# Tuning a two-helix minibinder against an acetolactate synthase subunit

The starting design was a 64-residue minibinder whose two helices lay across the small subunit of acetolactate synthase from Planctomycetota. Every structure and binding effect described here is a prediction from computation, not a measurement.

Target sequence: MKHTISGLVKNRPGILAQVVGVFKKCDVNIKSVAVSETDSFDASRLTIVVEGQSKEVRNVTERMRTVRDVLDIDDLSRQEFVDRELALVKVDFSPEEFSQLTQTAEVFGAKVLAMGKKTISFEIVGDEDRVDAFISALNPFGIRSLARSGLVALKRGDEV

Starting binder: HRKIDEKLWKKFKKKRRKAHRKFLEKLAKGDEKDDDKHYEEYKKEYRKIFKEFLKEIQEDLKKQ

Predicted structure:
Amino acid sequence: MKHTISGLVKNRPGILAQVVGVFKKCDVNIKSVAVSETDSFDASRLTIVVEGQSKEVRNVTERMRTVRDVLDIDDLSRQEFVDRELALVKVDFSPEEFSQLTQTAEVFGAKVLAMGKKTISFEIVGDEDRVDAFISALNPFGIRSLARSGLVALKRGDEV
Amino acid sequence: HRKIDEKLWKKFKKKRRKAHRKFLEKLAKGDEKDDDKHYEEYKKEYRKIFKEFLKEIQEDLKKQ
Repeated sequence: MKHTISGLVKNRPGILAQVVGVFKKCDVNIKSVAVSETDSFDASRLTIVVEGQSKEVRNVTERMRTVRDVLDIDDLSRQEFVDRELALVKVDFSPEEFSQLTQTAEVFGAKVLAMGKKTISFEIVGDEDRVDAFISALNPFGIRSLARSGLVALKRGDEV
Repeated sequence: HRKIDEKLWKKFKKKRRKAHRKFLEKLAKGDEKDDDKHYEEYKKEYRKIFKEFLKEIQEDLKKQ
């Protein structure tokens, strides 16, 4: 099962390495990591997407709570949340494919960022499922380059 | 270029959220060892909702 983990950490040297070290020790496969400062400059939010069983993920989150500079950690997979990811996708194209590529981008709400002689580059912003679906729709054209920001997520409703 | 109909996006988001809430209820009521089963059921339902959405988008584009 995929798990979306959200946490708040203090901005201290080495905190990211400690966090990643917990996942390594628990042998949990990390799919993505996103971390940035919050509106408080001394705290950062991290969003970590992992693949694993709920027991394994619970062991990770419990161990993470013992780390001094980990202020909060939650497995969002058991509650409602909002999520977004930005991806940049460069695809090979021929003139015959241009109309189909631009129609596909419009269906998914993606933007054309750049065009070369043999390539077209897209930006997509959306939830994880929309970004994954757009990338899958582009596969038949030949993806030359893909860069993903990693998922960011917040609890839905009034909770932090 | 035309934007995708906001009404179709709103309908899709509503159906997805409803399917997700059913999944969350099953997680809350069930044994943890069944979480993967419930997740796969949710992903199947999500794929059906998404296929319907794409069909509606394609039909809307043909009317243009």

Near the turn between its helices, the binder set Leu24 against target residues Arg78 to Glu80 and Tyr39 against target Met1 and Lys2, while Glu32 and Asp35 paired with target Arg58 and Arg78, respectively. Toward its termini, Ile4 and Ile57 rested on target Val107, Trp9 on Arg130, Tyr46 on Asp129, and Phe50 on Phe108 and Ala133.

A script chose the substitutions, and each mutant was built on and compared with the best design so far, the current lead.

## 1. Positions 17, 50 and 54

With p.Arg17Glu, p.Phe50Leu and p.Leu54Lys, the mutant ranked lower than the starting design. It could not be placed reliably on the target, so its contacts are unknown. In helix 1, Arg17 had sat near the like-charged target Arg156. In helix 2, Phe50 had covered target Phe108 and Ala133, and Leu54 had grazed Val107 and Phe108. Less bulk and a new charge beside that nonpolar patch may have outweighed any relief from repulsion.

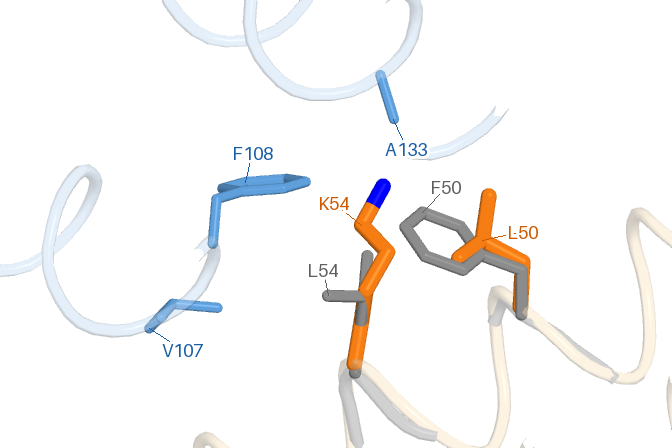
Substitutions p.Phe50Leu and p.Leu54Lys laid onto the earlier pose, with old side chains in gray, new ones in orange, and target Val107, Phe108 and Ala133 in blue. These views use one predicted model apiece and draw its polar contacts as dashes; the description keeps to bonds found in a majority of the models.

## 2. Position 20

The substitution p.His20Lys left the ranking essentially unchanged and was not kept. Histidine had brushed target Gln79 and Glu80 from helix 1, and lysine merely brushed Phe81, suggesting that neither contributed much in this pose.

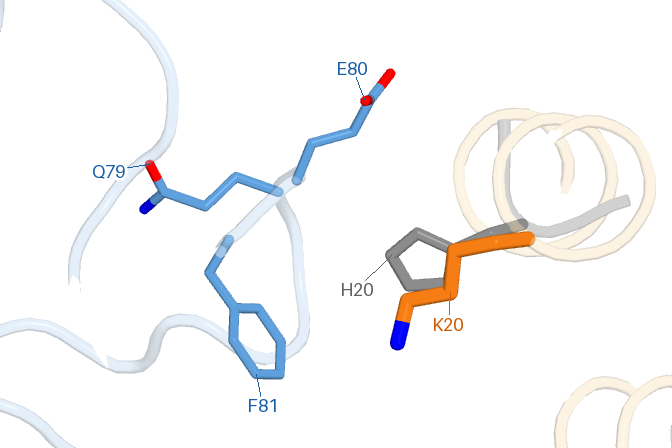
Substitution p.His20Lys beside target Gln79, Glu80 and Phe81.

## 3. Position 5

A lone p.Asp5Val was expected to enhance affinity and became the current lead. The aspartate, early in helix 1, had lacked a stable partner, whereas valine settled against target Val107, a nonpolar pairing that probably helped seat this end. Binder Trp9 also gained contact with target Phe108 and a hydrogen bond to the Val107 backbone, and Tyr46 formed one with target Asp129.

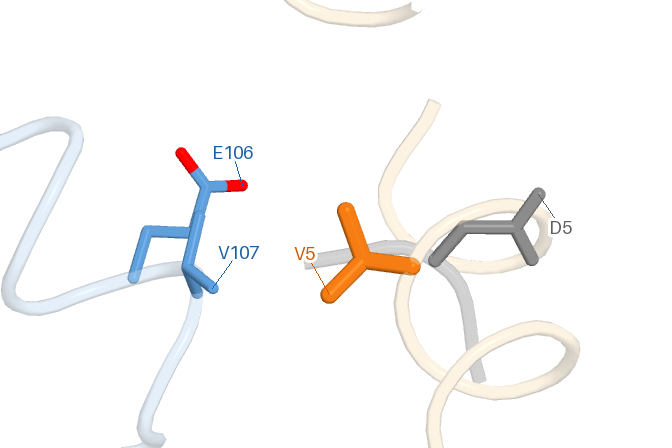
Substitution p.Asp5Val near target Glu106 and Val107, with the old binder laid onto the new pose.

## 4. Positions 39, 46 and 53

Together, p.Tyr39Phe, p.Tyr46His and p.Phe53Leu, all in helix 2, far outperformed the current lead in silico and were carried forward. Tyr39 had leaned on target Met1, while phenylalanine also reached His3, Ser77 and Arg78, perhaps fitting better without a hydroxyl to accommodate. His46 preserved the hydrogen bond to target Asp129, and position 53 made no lasting target contact in either form.

The pose also shifted. Binder Trp9 exchanged its backbone hydrogen bond for packing on target Asp129 and Ala133, and Phe12 met Asp129, while Phe23 left target Met1 and Leu24 left Glu80. No single substitution can be credited.

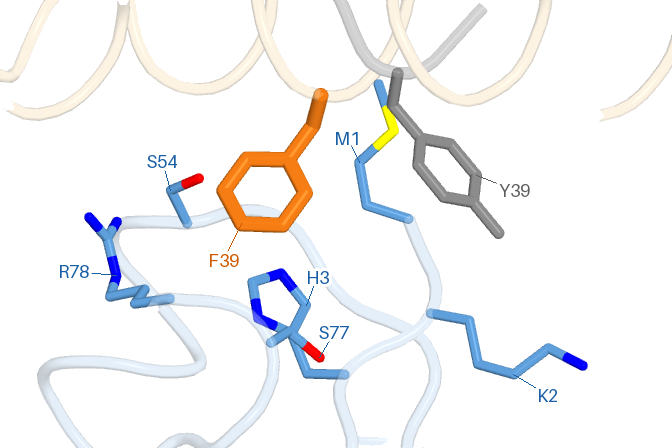
Substitution p.Tyr39Phe among target Met1, Lys2, His3, Ser54, Ser77 and Arg78.

## 5. Positions 6, 12, 27 and 35

The combination of p.Glu6Asp, p.Phe12Asp, p.Leu27Ile and p.Asp35Asn was computed to be strongly unfavorable, and no trustworthy pose emerged. In the current lead, Glu6 paired with target Arg130, Phe12 lay on Asp129, Leu27 lay on Arg78, and Asp35 bridged Arg58 and Arg78. Placing an acid opposite Asp129 and neutralizing the arginines' partner were both plausible costs.

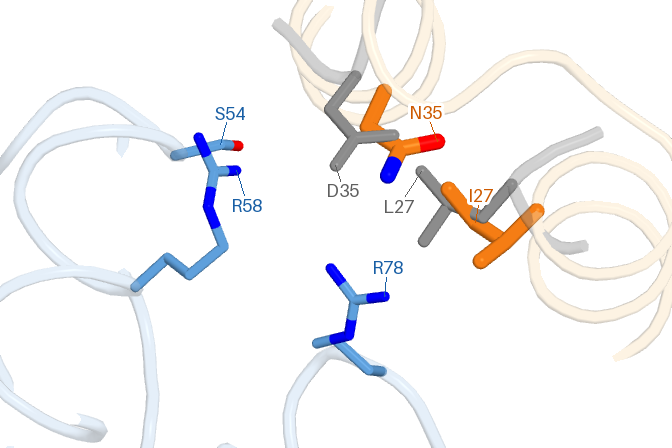
Substitutions p.Asp35Asn and p.Leu27Ile near target Ser54, Arg58 and Arg78.

## 6. Positions 9 and 13

Carrying p.Trp9Lys and p.Lys13His in helix 1, this mutant ranked far lower. Its placement was too uncertain to read contacts from. Trp9 had spread across target Asp129, Arg130 and Ala133, while Lys13 only skimmed Asp127, so trading the broad ring for a positive charge beside Arg130 seemed the likelier cause.

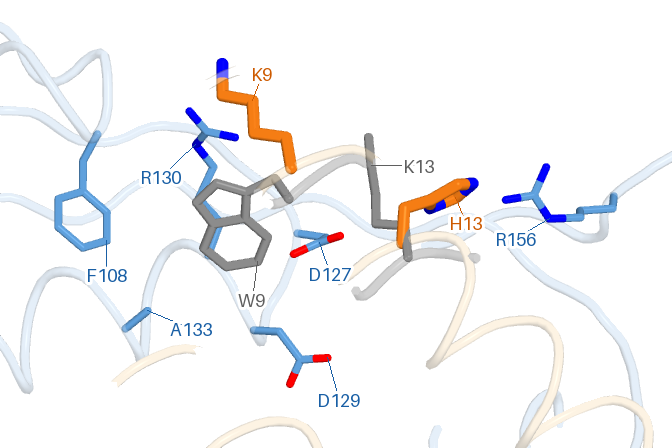
Substitutions p.Trp9Lys and p.Lys13His laid onto the earlier pose, with target Phe108, Asp127, Asp129, Arg130, Ala133 and Arg156.

## 7. Positions 6, 13, 21 and 57

For p.Glu6Leu, p.Lys13Arg, p.Arg21Leu and p.Ile57Val, the predicted effect was strongly negative. The leucines erased the salt bridges from Glu6 to target Arg130 and from Arg21 to target Glu80, although Leu21 still touched Glu80. Arg13 brought positive charge close to target Arg130, and Val57 stayed on target Phe108 with less bulk. Poorer charge matching and thinner packing could both have contributed.

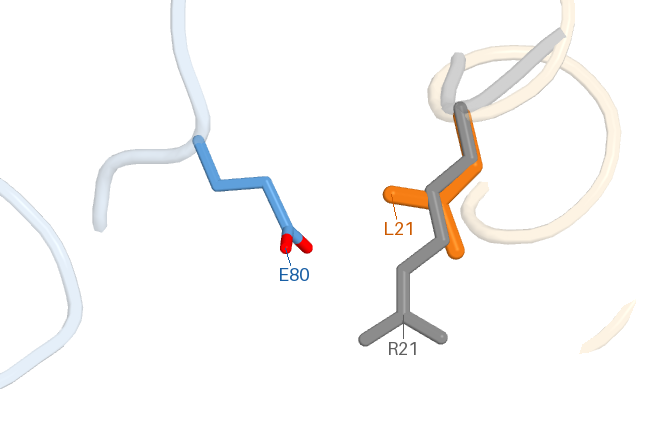
Substitution p.Arg21Leu next to target Glu80.

## 8. Positions 43 and 60

The pair p.Lys43Glu and p.Asp60Tyr ranked higher and became the current lead. Neither original helix 2 residue had engaged the target consistently. Glu43 now lay against target Met1 and hydrogen-bonded to the backbone of Lys2, something a carboxylate can do by accepting from an amide NH. Tyr60 only grazed target Val107, so Glu43 offered the clearer explanation, though it was not tested alone.

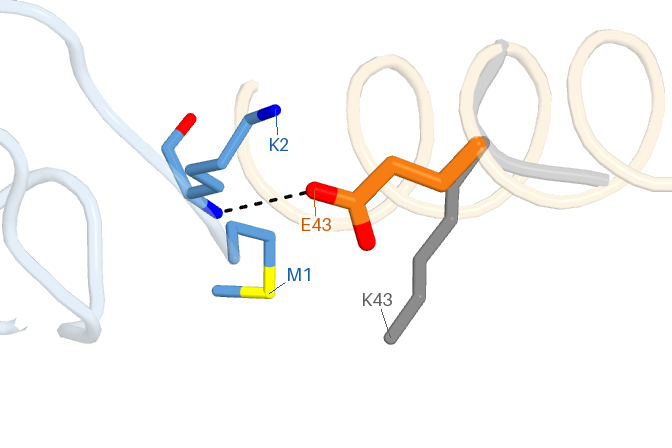
Substitution p.Lys43Glu beside target Met1 and Lys2.

## 9. Positions 16, 36 and 39

Introducing p.Arg16Asn, p.Asp36Asn and p.Phe39Met was expected to reduce affinity. Arg16 had formed salt bridges with target Asp127 and Asp129, whereas asparagine scarcely reached Asp129, although binder Lys13 picked up Asp127. Asn36 retained the hydrogen bonds to target Ser54 and added one to Gln53. Met39 held target Met1 and His3 but lost Ser77. The missing charge or the missing ring may have been responsible.

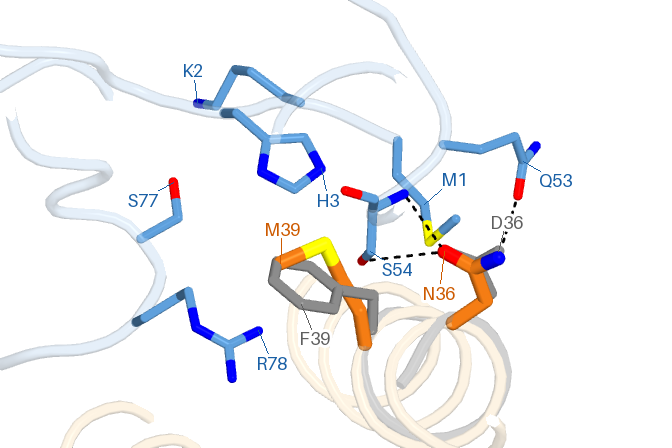
Substitutions p.Phe39Met and p.Asp36Asn with target Met1, Lys2, His3, Gln53, Ser54, Ser77 and Arg78.

## 10. Positions 5, 32 and 57

The mutant with p.Val5Leu, p.Glu32Leu and p.Ile57Thr underperformed by a wide margin in silico. Each position kept its target partner: Val107, Arg58 and Phe108, respectively. Binder Leu61 did lose target Thr104, and polar threonine may suit the Phe108 ring poorly, but the contacts did not explain so large a drop.

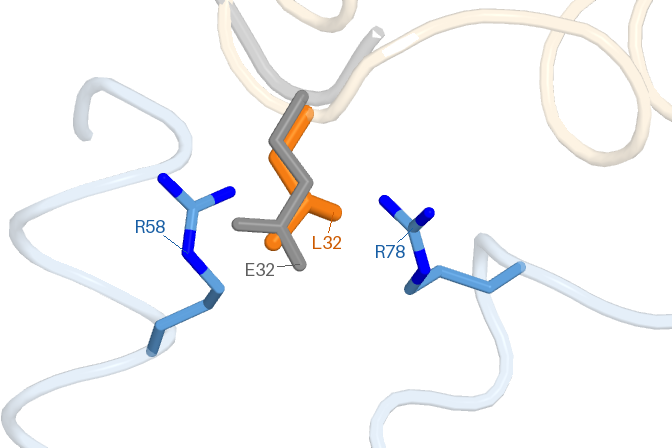
Substitution p.Glu32Leu near target Arg58 and Arg78.

## 11. Positions 16, 18, 23 and 50

Combining p.Arg16Lys, p.Lys18Ala, p.Phe23Leu and p.Phe50Met was computed to be unfavorable. Lys16 kept the salt bridge to target Asp129 but not Asp127, while positions 18 and 23 still had little or no target contact. Met50 remained on target Asp129 and Ala133 but lost Asp132, and binder Trp9 slipped off Asp129 and Ala133. This suggested that the Phe50 ring helped organize the surrounding packing.

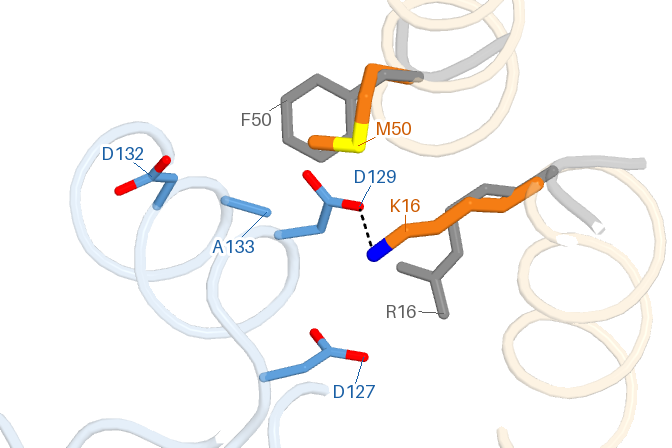
Substitutions p.Phe50Met and p.Arg16Lys with target Asp127, Asp129, Asp132 and Ala133.

## 12. Positions 2, 4, 16 and 20

With p.Arg2His, p.Ile4Glu, p.Arg16Lys and p.His20Lys, the predicted effect was positive, and all were carried forward. In the N-terminal loop, His2 nestled against target Glu106 and Val107, which arginine had only brushed. Position 4 had no steady partner before or after. Lys16 again paired with target Asp129 alone, and Lys20 replaced glancing contacts with a hydrogen bond to the target Gln79 backbone.

The new contacts may explain the gain, but p.His20Lys had been neutral alone on the starting design. The salt bridges from binder Glu6 and Arg21 disappeared here, so their loss alone probably did not account for mutant 7.

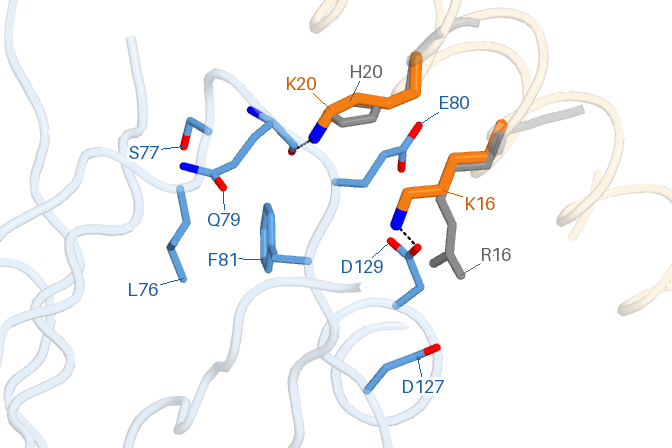
Substitutions p.His20Lys and p.Arg16Lys with target Leu76, Ser77, Gln79, Glu80, Phe81, Asp127 and Asp129.

## 13. Position 9

On its own, p.Trp9Gln ranked lower. Tryptophan had covered target Phe108, Asp129, Arg130 and Ala133, while glutamine offered just a hydrogen bond to the Val107 backbone. New polar links from binder His2 to target Glu106 and from Lys16 to Asp127 did not compensate. As mutant 6 had suggested, this site seemed to reward a broad ring.

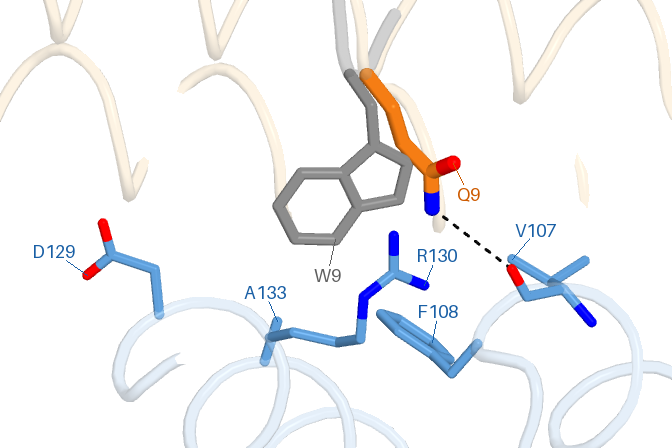
Substitution p.Trp9Gln among target Val107, Phe108, Asp129, Arg130 and Ala133.

## 14. Position 32

The charge reversal p.Glu32Arg was computed to be roughly neutral, and the current lead stayed. Like glutamate, arginine rested on target Arg58, but it put positive charge near Arg58 and Arg78, and binder Asp35 lost its bridge to Arg58. The contacts left this tolerance unexplained.

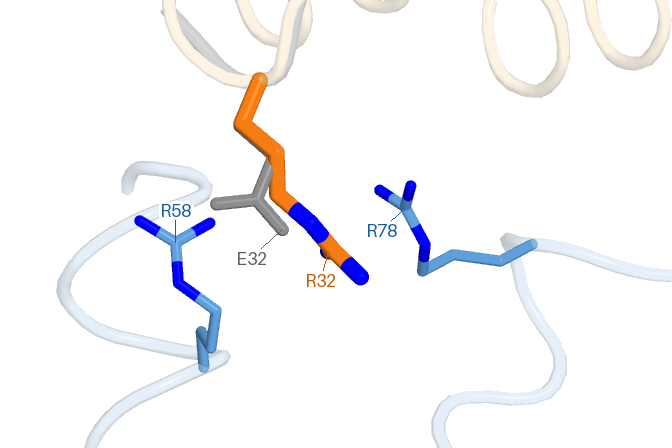
Substitution p.Glu32Arg near target Arg58 and Arg78.

## 15. Position 32 again

With p.Glu32Ser, the mutant ranked about level with the current lead and was not adopted. The short serine gave up the contact with target Arg58, implying that it added little. That shifted suspicion in mutant 10 toward positions 5 and 57, without clearing Leu32.

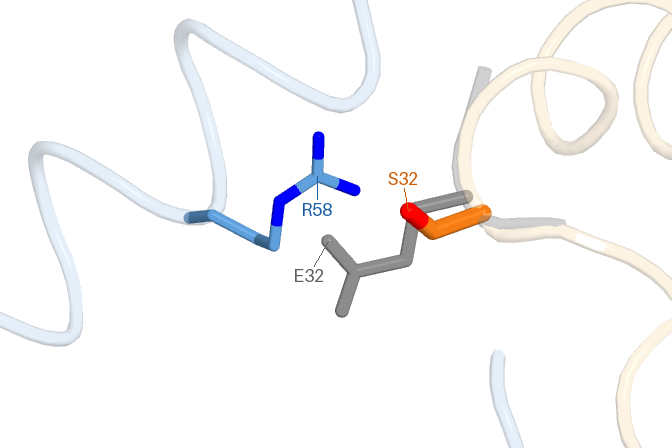
Substitution p.Glu32Ser opposite target Arg58.

## 16. Positions 35, 43 and 50

The helix 2 substitutions p.Asp35Trp, p.Glu43Phe and p.Phe50Asn were expected to reduce affinity sharply. Trp35 lay on target Arg78 without the former salt bridges, and Phe43 touched target Met1 and Lys2 without the backbone hydrogen bond. Asn50 hydrogen-bonded to target Asp129 but left Asp132 and Ala133, while binder Trp9 and Phe12 also lost packing there. Rings at polar sites and an amide at a packing site may all have been mismatches.

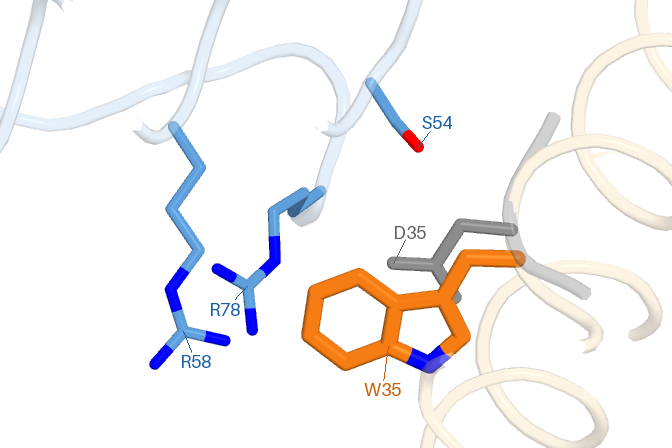
Substitution p.Asp35Trp near target Ser54, Arg58 and Arg78.

## What the predictions favor

The best design was mutant 12, which ranked far higher than the start and had a confidently predicted interface. It carried p.Arg2His, p.Ile4Glu, p.Asp5Val, p.Arg16Lys, p.His20Lys, p.Tyr39Phe, p.Lys43Glu, p.Tyr46His, p.Phe53Leu and p.Asp60Tyr.

Final binder: HHKEVEKLWKKFKKKKRKAKRKFLEKLAKGDEKDDDKHFEEYEKEHRKIFKELLKEIQEYLKKQ

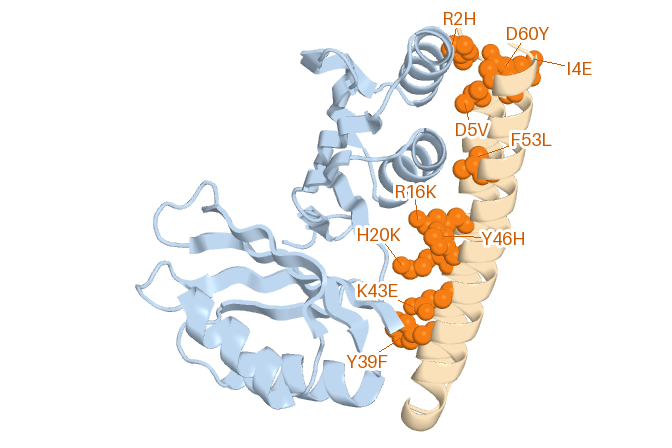
The final complex, with the target in pale blue, the binder in pale orange and side chains that differ from the start as orange spheres.

Around target Val107, Phe108 and Ala133, the predictions favor nonpolar cover. Single substitutions supported valine over aspartate at binder position 5 and tryptophan over glutamine at 9. Every mutant replacing Phe50 or Ile57 ranked lower, though always with other changes present. Beside that patch, target Asp129 appears to suit a positive residue at binder position 16 and a hydrogen-bonding ring at 46.

At the other end, the grouped changes point to phenylalanine at binder position 39 against target Met1 and His3, glutamate at 43 for the target Lys2 backbone, and aspartate at 35 between target Arg58 and Arg78. Binder position 32 tolerated quite different polar side chains. The predictions argue against shrinking or adding polarity to the packing residues at 9, 12, 50 and 57, and against removing the charges at 16, 35 and 43.